# Design review: a minibinder against a carboxymuconolactone decarboxylase family protein

An asparagine on a short loop stood out in this site, a polar side chain beside helical surfaces rich in alanine and glycine. The target was a carboxymuconolactone decarboxylase family protein from a Chloroflexota bacterium, and the binder was a helical minibinder of 68 residues.

Target sequence: MFIVTDYHNSDRYQQGVELMESISMNPAGMDAIAAANGEVGPDVARMLAEFCFGDVWTHGPLDLRTKRVITLATISALGRERQLRGHIAGALAQGFTREEVQSIFIHQFAYGGFPMGLSGLQVAQEVFAELDAQDAE

Starting binder sequence: GKTAGEIIDIAPPEDVERVGFSDLIRLQREAAKYGYTPELKEESRDAFAALQERLSPAEFRDLATQFV

Computed backbone of the complex, before any changes:
Amino acid sequence: MFIVTDYHNSDRYQQGVELMESISMNPAGMDAIAAANGEVGPDVARMLAEFCFGDVWTHGPLDLRTKRVITLATISALGRERQLRGHIAGALAQGFTREEVQSIFIHQFAYGGFPMGLSGLQVAQEVFAELDAQDAE
Amino acid sequence: GKTAGEIIDIAPPEDVERVGFSDLIRLQREAAKYGYTPELKEESRDAFAALQERLSPAEFRDLATQFV
């Protein structure tokens, strides 16, 4: 059970929650992060909601779709495969095609190298397989 | 059918993380179609609570990280 004390009581926090919803990300994940990180958890959740989603994701002039592309490319290049799984699923929910997701990682062949791009493609295939299994049930 | 929390509650221990990821993604796909209704928000919170009860703290943190 999540115990939410004070970290969600600001207008800035709620703006971050609204941003997450607009890109098809589950805002309950913020409360899960708070619960998962001990005493600093509430501060981490607040910073994610207010700064990352509320300030950075809303900073123009790039639109949210373009920011999703930057996010996928960046977290893939840094080897953040846990976040990459979630953000690939979010991108597909937001309306990206599978081919568009794959194209991001193919583009990285030219600038990051084949092993990095192939790793992104592998994570994408794992998410696609999960979605296919859901659709077959 | 069963809610995500109910499915997680009965999952074999070795499958809890995978089942949790799958059901949370299902909820995100539904929200993309219908918005985050009060019912989907509640089901999402219940799913994370079920996962927290069944996963180790490290496993729960790893799973939660995938959704931010």

Every structure and binding outcome here came from computation, not experiment. Each design was made from the current lead, initially the starting binder, and compared with it. All mutations were in the binder.

## The target loop around Asn26 and the binder's framework

The first design changed Gln28 to Met in helix 2. The glutamine had rested against target Asn26 and hydrogen-bonded to its backbone. The predicted effect on binding was an improvement, and this design became the current lead. Methionine gave up the hydrogen bond but touched target Met25 and Ala89 as well as Asn26, suggesting that a flexible nonpolar chain suited the gap between loop and helix.

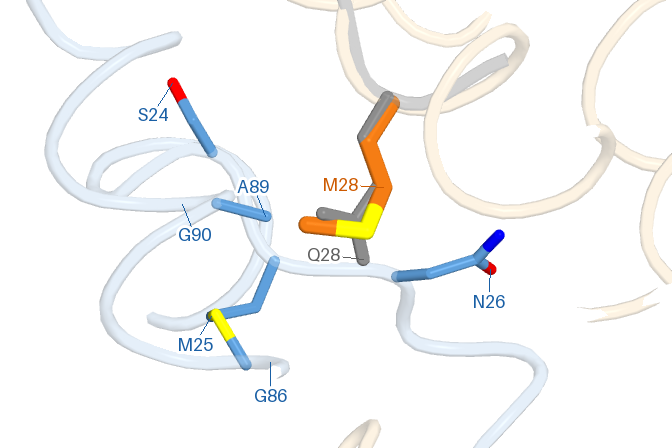
Gln28 to Met, with the old side chain gray, the new one orange and target residues blue, including Met25, Asn26 and Ala89. Dashes in these pictures mark polar contacts in a single prediction; the discussion ignores those that don't recur across predictions.

The next design combined Ile10 to Ala with Ala31 to Leu. Neither original residue had a consistent target contact. The variant was predicted to bind far worse than the current lead. It could not be placed reliably on the target, and the contacts offered no explanation.

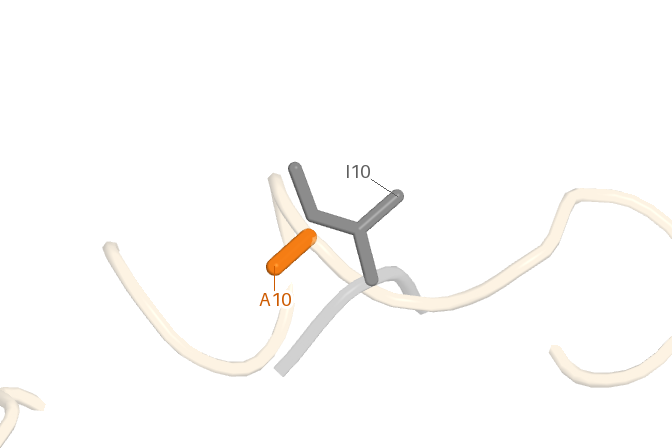
Ile10 to Ala, with no target residue near enough to draw.

Arg29 to Tyr, Tyr36 to Val and Thr65 to Trp came together. Arg29 had touched target Leu131, hydrogen-bonded to Gln134 and formed a salt bridge with Asp135. Tyr36 had covered target Glu21 and Met25 through Pro27, while Thr65 had met target Gln83. Modelled binding strength seemed far lower than for the current lead. No dependable complex emerged; the loss of the salt bridge or the added bulk at position 65 may have contributed.

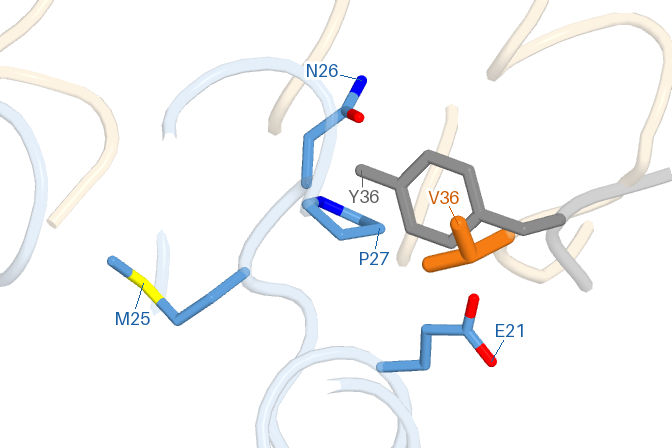
Tyr36 to Val beside target Glu21, Met25, Asn26 and Pro27.

Tyr36 to Phe, at that same loop contact, was paired with Phe48 to Thr, whose original ring had lain across target Ala28, Gly29 and Ala32. Together they reduced predicted binding. Phe36 kept the loop packing but lost a hydrogen bond to the backbone of target Met25, and Thr48 reached only target Ala32. Poorer coverage of those small residues was a plausible cause, though neither mutation was tested alone.

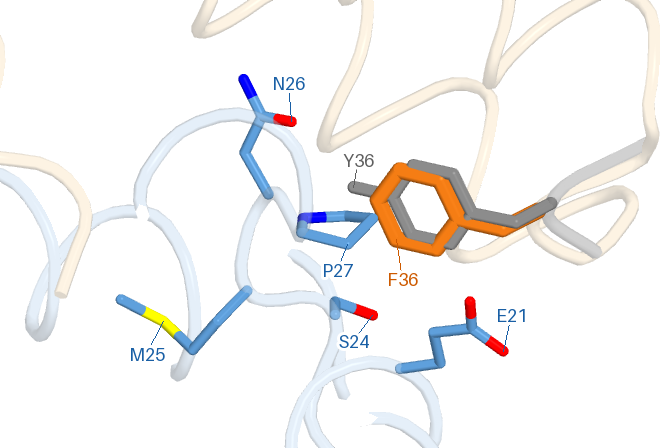
Tyr36 to Phe beside target Glu21 and Ser24 through Pro27.

## Binder helix 4 and the surface around target Arg82

Another design carried Ile25 to Thr, Gln66 to Arg and Phe67 to Tyr. Ile25 had touched target Ala89, Gln66 had met target Arg82 and hydrogen-bonded to Arg85, and Phe67 had grazed the target's Asn26 region. The variant was expected to bind far worse, and its position on the target was uncertain. An arginine beside two target arginines may have been repelled, although the other mutations also added polarity at nonpolar positions.

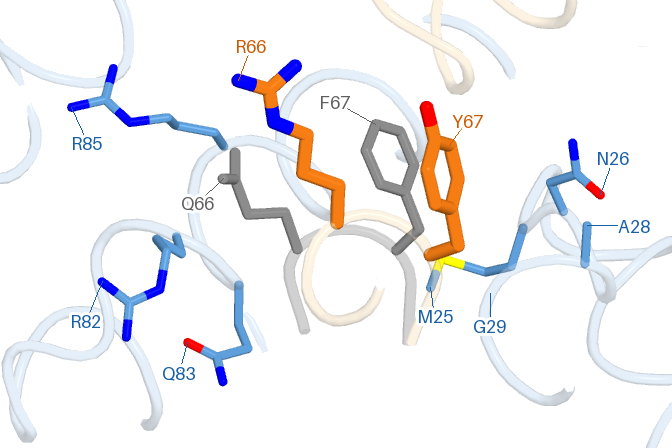
Gln66 to Arg and Phe67 to Tyr, with target residues including Asn26, Gly29, Arg82 and Arg85.

Arg29 to Asn, Arg61 to Ser and Val68 to Trp followed. Arg29 had held its salt bridge to target Asp135, and Arg61 had leaned on target Ala36. Val68 had sat among target Gly29, Met30, Ile33 and Leu48, its backbone hydrogen-bonded to His87. Computed binding strength appeared lower than for the current lead. Trp68 reached target Phe53 but lost the His87 bond, and the shorter residues at 29 and 61 only skimmed the target. The losses probably outweighed the new aromatic contact.

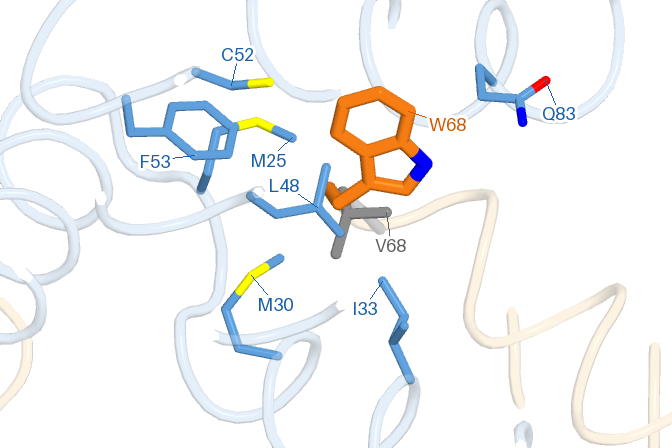
Val68 to Trp among target residues including Met30, Ile33, Leu48 and Phe53.

The next mutations were Ala31 to Leu, Glu53 to Arg and Gln66 to Met. Of the originals, only Gln66 had steady contacts, with target Arg82 and Arg85. Their combined effect was to improve predicted binding, and all three entered the current lead. Leu31 lay against target Ser24, Met25 and Asn26, Met66 settled on target Gly86, and Arg53 found no lasting partner. Added nonpolar packing likely helped, but no single mutation could be credited.

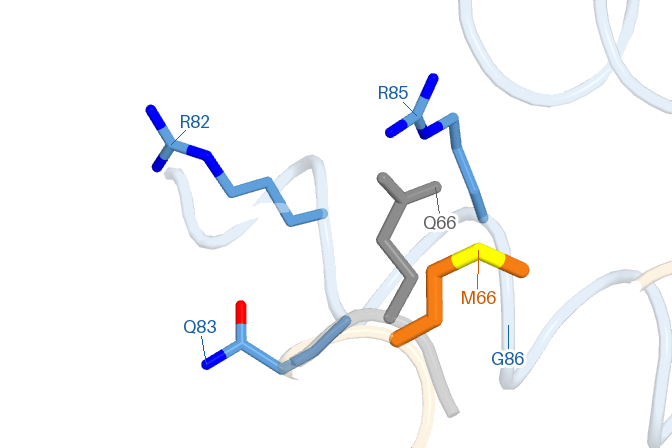
Gln66 to Met beside target Arg82, Gln83, Arg85 and Gly86.

Phe21 to Gly, Gly35 to Glu and Phe67 to Thr were then combined. Phe21 had contacted target Arg85 and Glu130, Gly35 had brushed target Glu21, and Phe67 had rested on target Asn26 and Gly29. This variant was predicted to bind far worse, with no reliable bound arrangement. Removing two rings probably cost packing, and Glu35 may have repelled target Glu21.

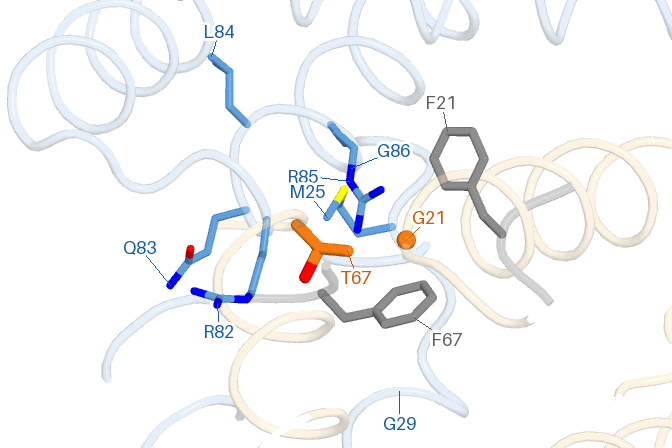
Phe67 to Thr and Phe21 to Gly, laid onto the earlier design's pose, with target residues including Met25, Gly29 and Arg85.

## Binder helices 1 and 2 and the target's C-terminal helix

Ile10 to Ala was next made alone, at a helix 1 position with no steady target contact. Predicted binding strength seemed higher than for the current lead, and the mutation was kept. Alanine made no steady contact either, so the interface did not explain the gain. The lead now held both Ala10 and Leu31, the pair that had fared badly earlier, which suggested that their effect depended on the surrounding sequence.

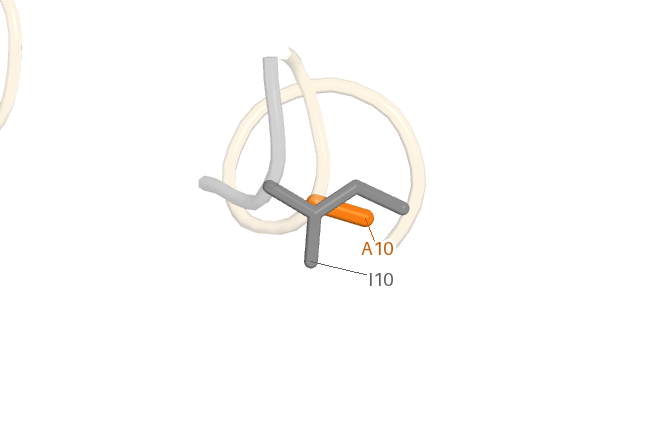
Ile10 to Ala, with no target residue within drawing range.

Ser22 to Thr, Gly35 to Gln and Asp62 to Leu shared a design. Ser22 had hydrogen-bonded to target Glu130 and, through its backbone, Gln134. Gly35 had lain near target Glu21, and Asp62 had formed a salt bridge with target Arg82. The computed effect was a large drop in binding, and no trustworthy complex resulted. Leucine could not keep the salt bridge, and the binder's loop may have needed glycine's flexibility.

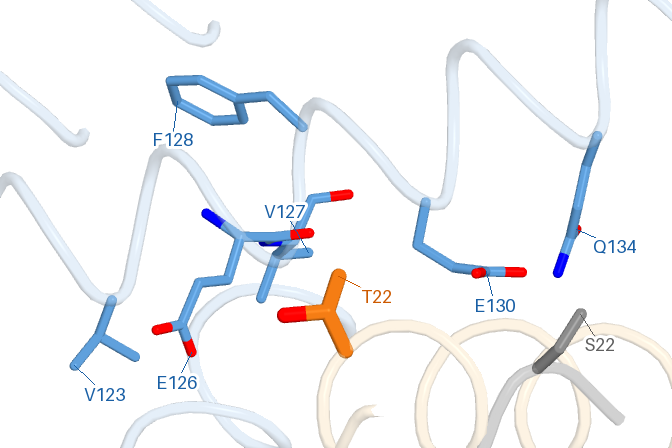
Ser22 to Thr, laid onto the earlier design's pose, near target residues including Glu130 and Gln134.

Arg26 to Gln altered a residue that had only grazed target Gln134. The variant was modelled to bind worse. Glutamine made the same marginal contact, leaving the decline unexplained.

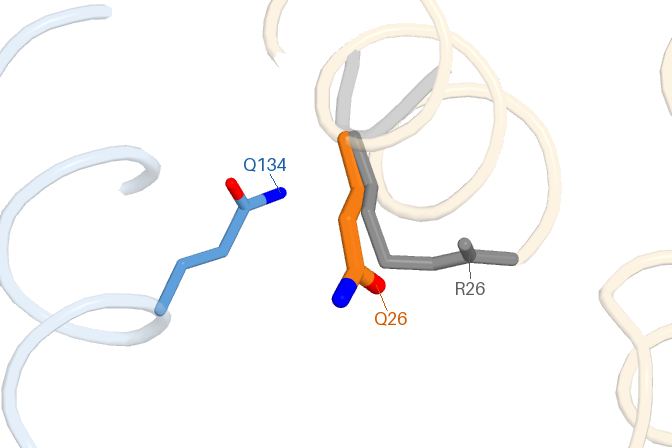
Arg26 to Gln beside target Gln134.

Binder Ala32 to Val enlarged a side chain that had sat against target Ala93. Expected binding strength was lower than for the current lead. Valine only brushed target Ser24 and Ala93, so its branched shape probably fitted this close approach less well.

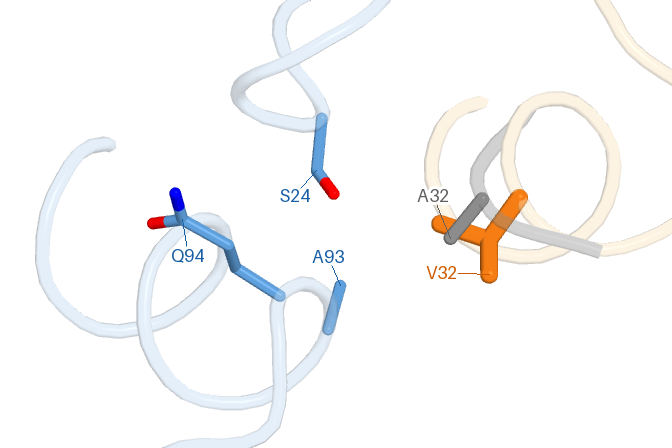
Binder Ala32 to Val near target Ser24, Ala93 and Gln94.

## Target Glu21 and the packing faces of binder helices 2 and 3

Tyr36 to Asn came with Thr65 to Ser. In the current lead, Tyr36 had touched target Val17, Glu21 and Pro27, with hydrogen bonds to Glu21 and Ala28, while Thr65 had met target Arg82 and Gln83. The pair's predicted effect was to improve binding, and both were carried forward. Asn36 packed against and hydrogen-bonded to target Glu21, which binder Leu31 now also reached, and Ser65 retained target Arg82. A better fit around Glu21 may have offset a lost salt bridge between binder Arg45 and target Asp31, though the mutations were not separated.

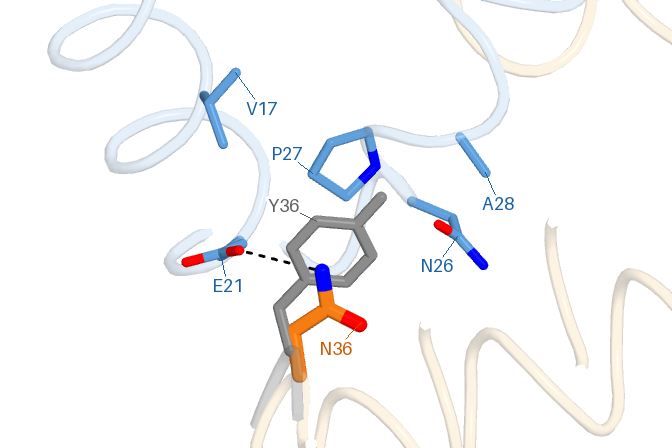
Tyr36 to Asn with target Val17, Glu21, Asn26, Pro27 and Ala28.

Leu31 to Lys replaced a side chain spanning target Glu21, Ser24 and Asn26. The variant was predicted to bind far worse. Lysine kept only the Asn26 contact and formed no salt bridge with Glu21, suggesting that this position needed nonpolar bulk more than a complementary charge.

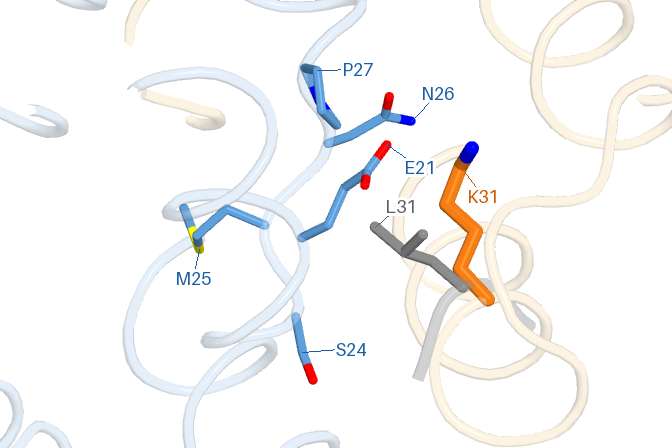
Leu31 to Lys beside target Glu21 and Ser24 through Pro27.

Ile25 to Ser changed a residue that had leaned on target Glu130. Computed binding strength seemed far below that of the current lead. Serine made only glancing contact with target Ala89 and Leu131, and binder Arg29 lost its packing against that leucine. New salt bridges elsewhere apparently could not make up for the missing hydrophobic side chain.

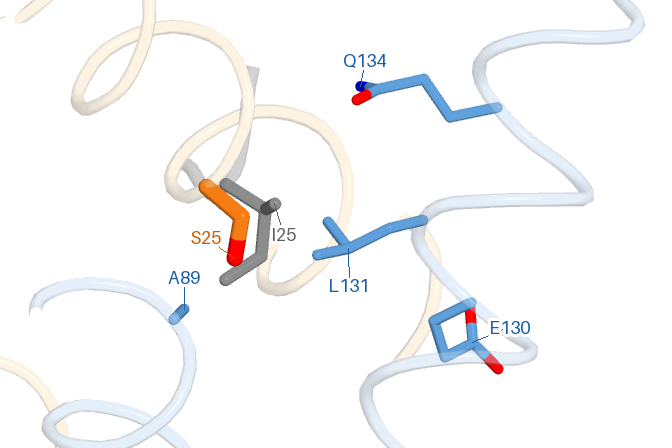
Ile25 to Ser near target Ala89, Glu130, Leu131 and Gln134.

Phe48 to Tyr added a hydroxyl to the ring covering target Ala28, Gly29 and Ala32. Its modelled effect was to reduce binding. Tyrosine touched the same residues, but contacts along binder helix 4 shifted, with Ala64 leaving target Ile33 and Met66 leaving target Gly86. The hydroxyl may have been hard to accommodate at this nonpolar patch.

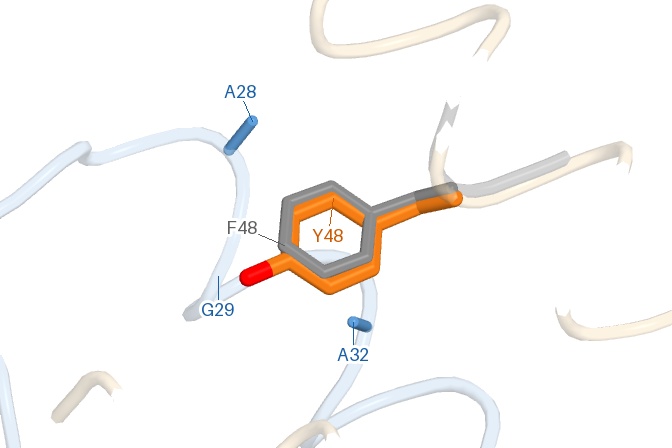
Phe48 to Tyr over target Ala28, Gly29 and Ala32.

## The interface as a whole

The best design was the one that introduced Asn36 and Ser65, and it also carried Ala10, Met28, Leu31, Arg53 and Met66. It was predicted to bind far better than the start, with a confidently modelled interface.

Final binder sequence: GKTAGEIIDAAPPEDVERVGFSDLIRLMRELAKYGNTPELKEESRDAFAALQRRLSPAEFRDLASMFV

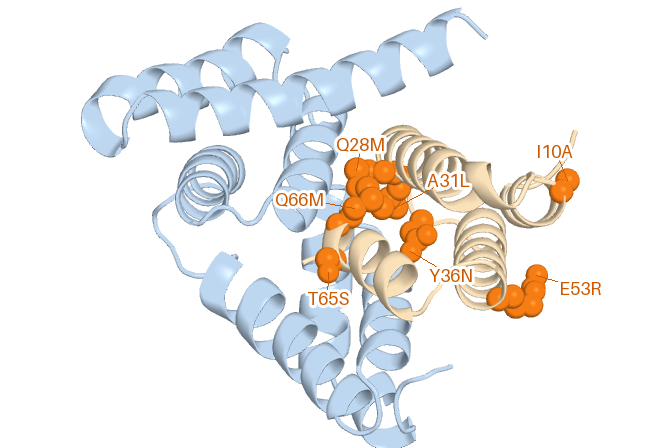
The final complex, with the target pale blue, the binder pale orange and side chains that differ from the start as orange spheres.

The predictions favored nonpolar side chains along binder helix 2: isoleucine at 25, methionine at 28 against target Ala89, leucine at 31 on the target's Asn26 loop, and a small alanine at 32. They preferred phenylalanine at 48 over the target's alanine and glycine patch. Methionine at 66, asparagine at 36 and serine at 65 were favored only as parts of combinations.

The best design also kept its polar anchors, with binder Ser22 on target Glu130, binder Arg29 on target Gln134 and Asp135, and binder Asp62 on target Arg82. Designs that replaced these, or binder Phe21, Gly35, Phe67 or Val68, fared worse, although each carried several mutations. The clearest things the predictions said to avoid were serine at 25 and lysine at 31, followed by glutamine at 26, valine at 32 and tyrosine at 48.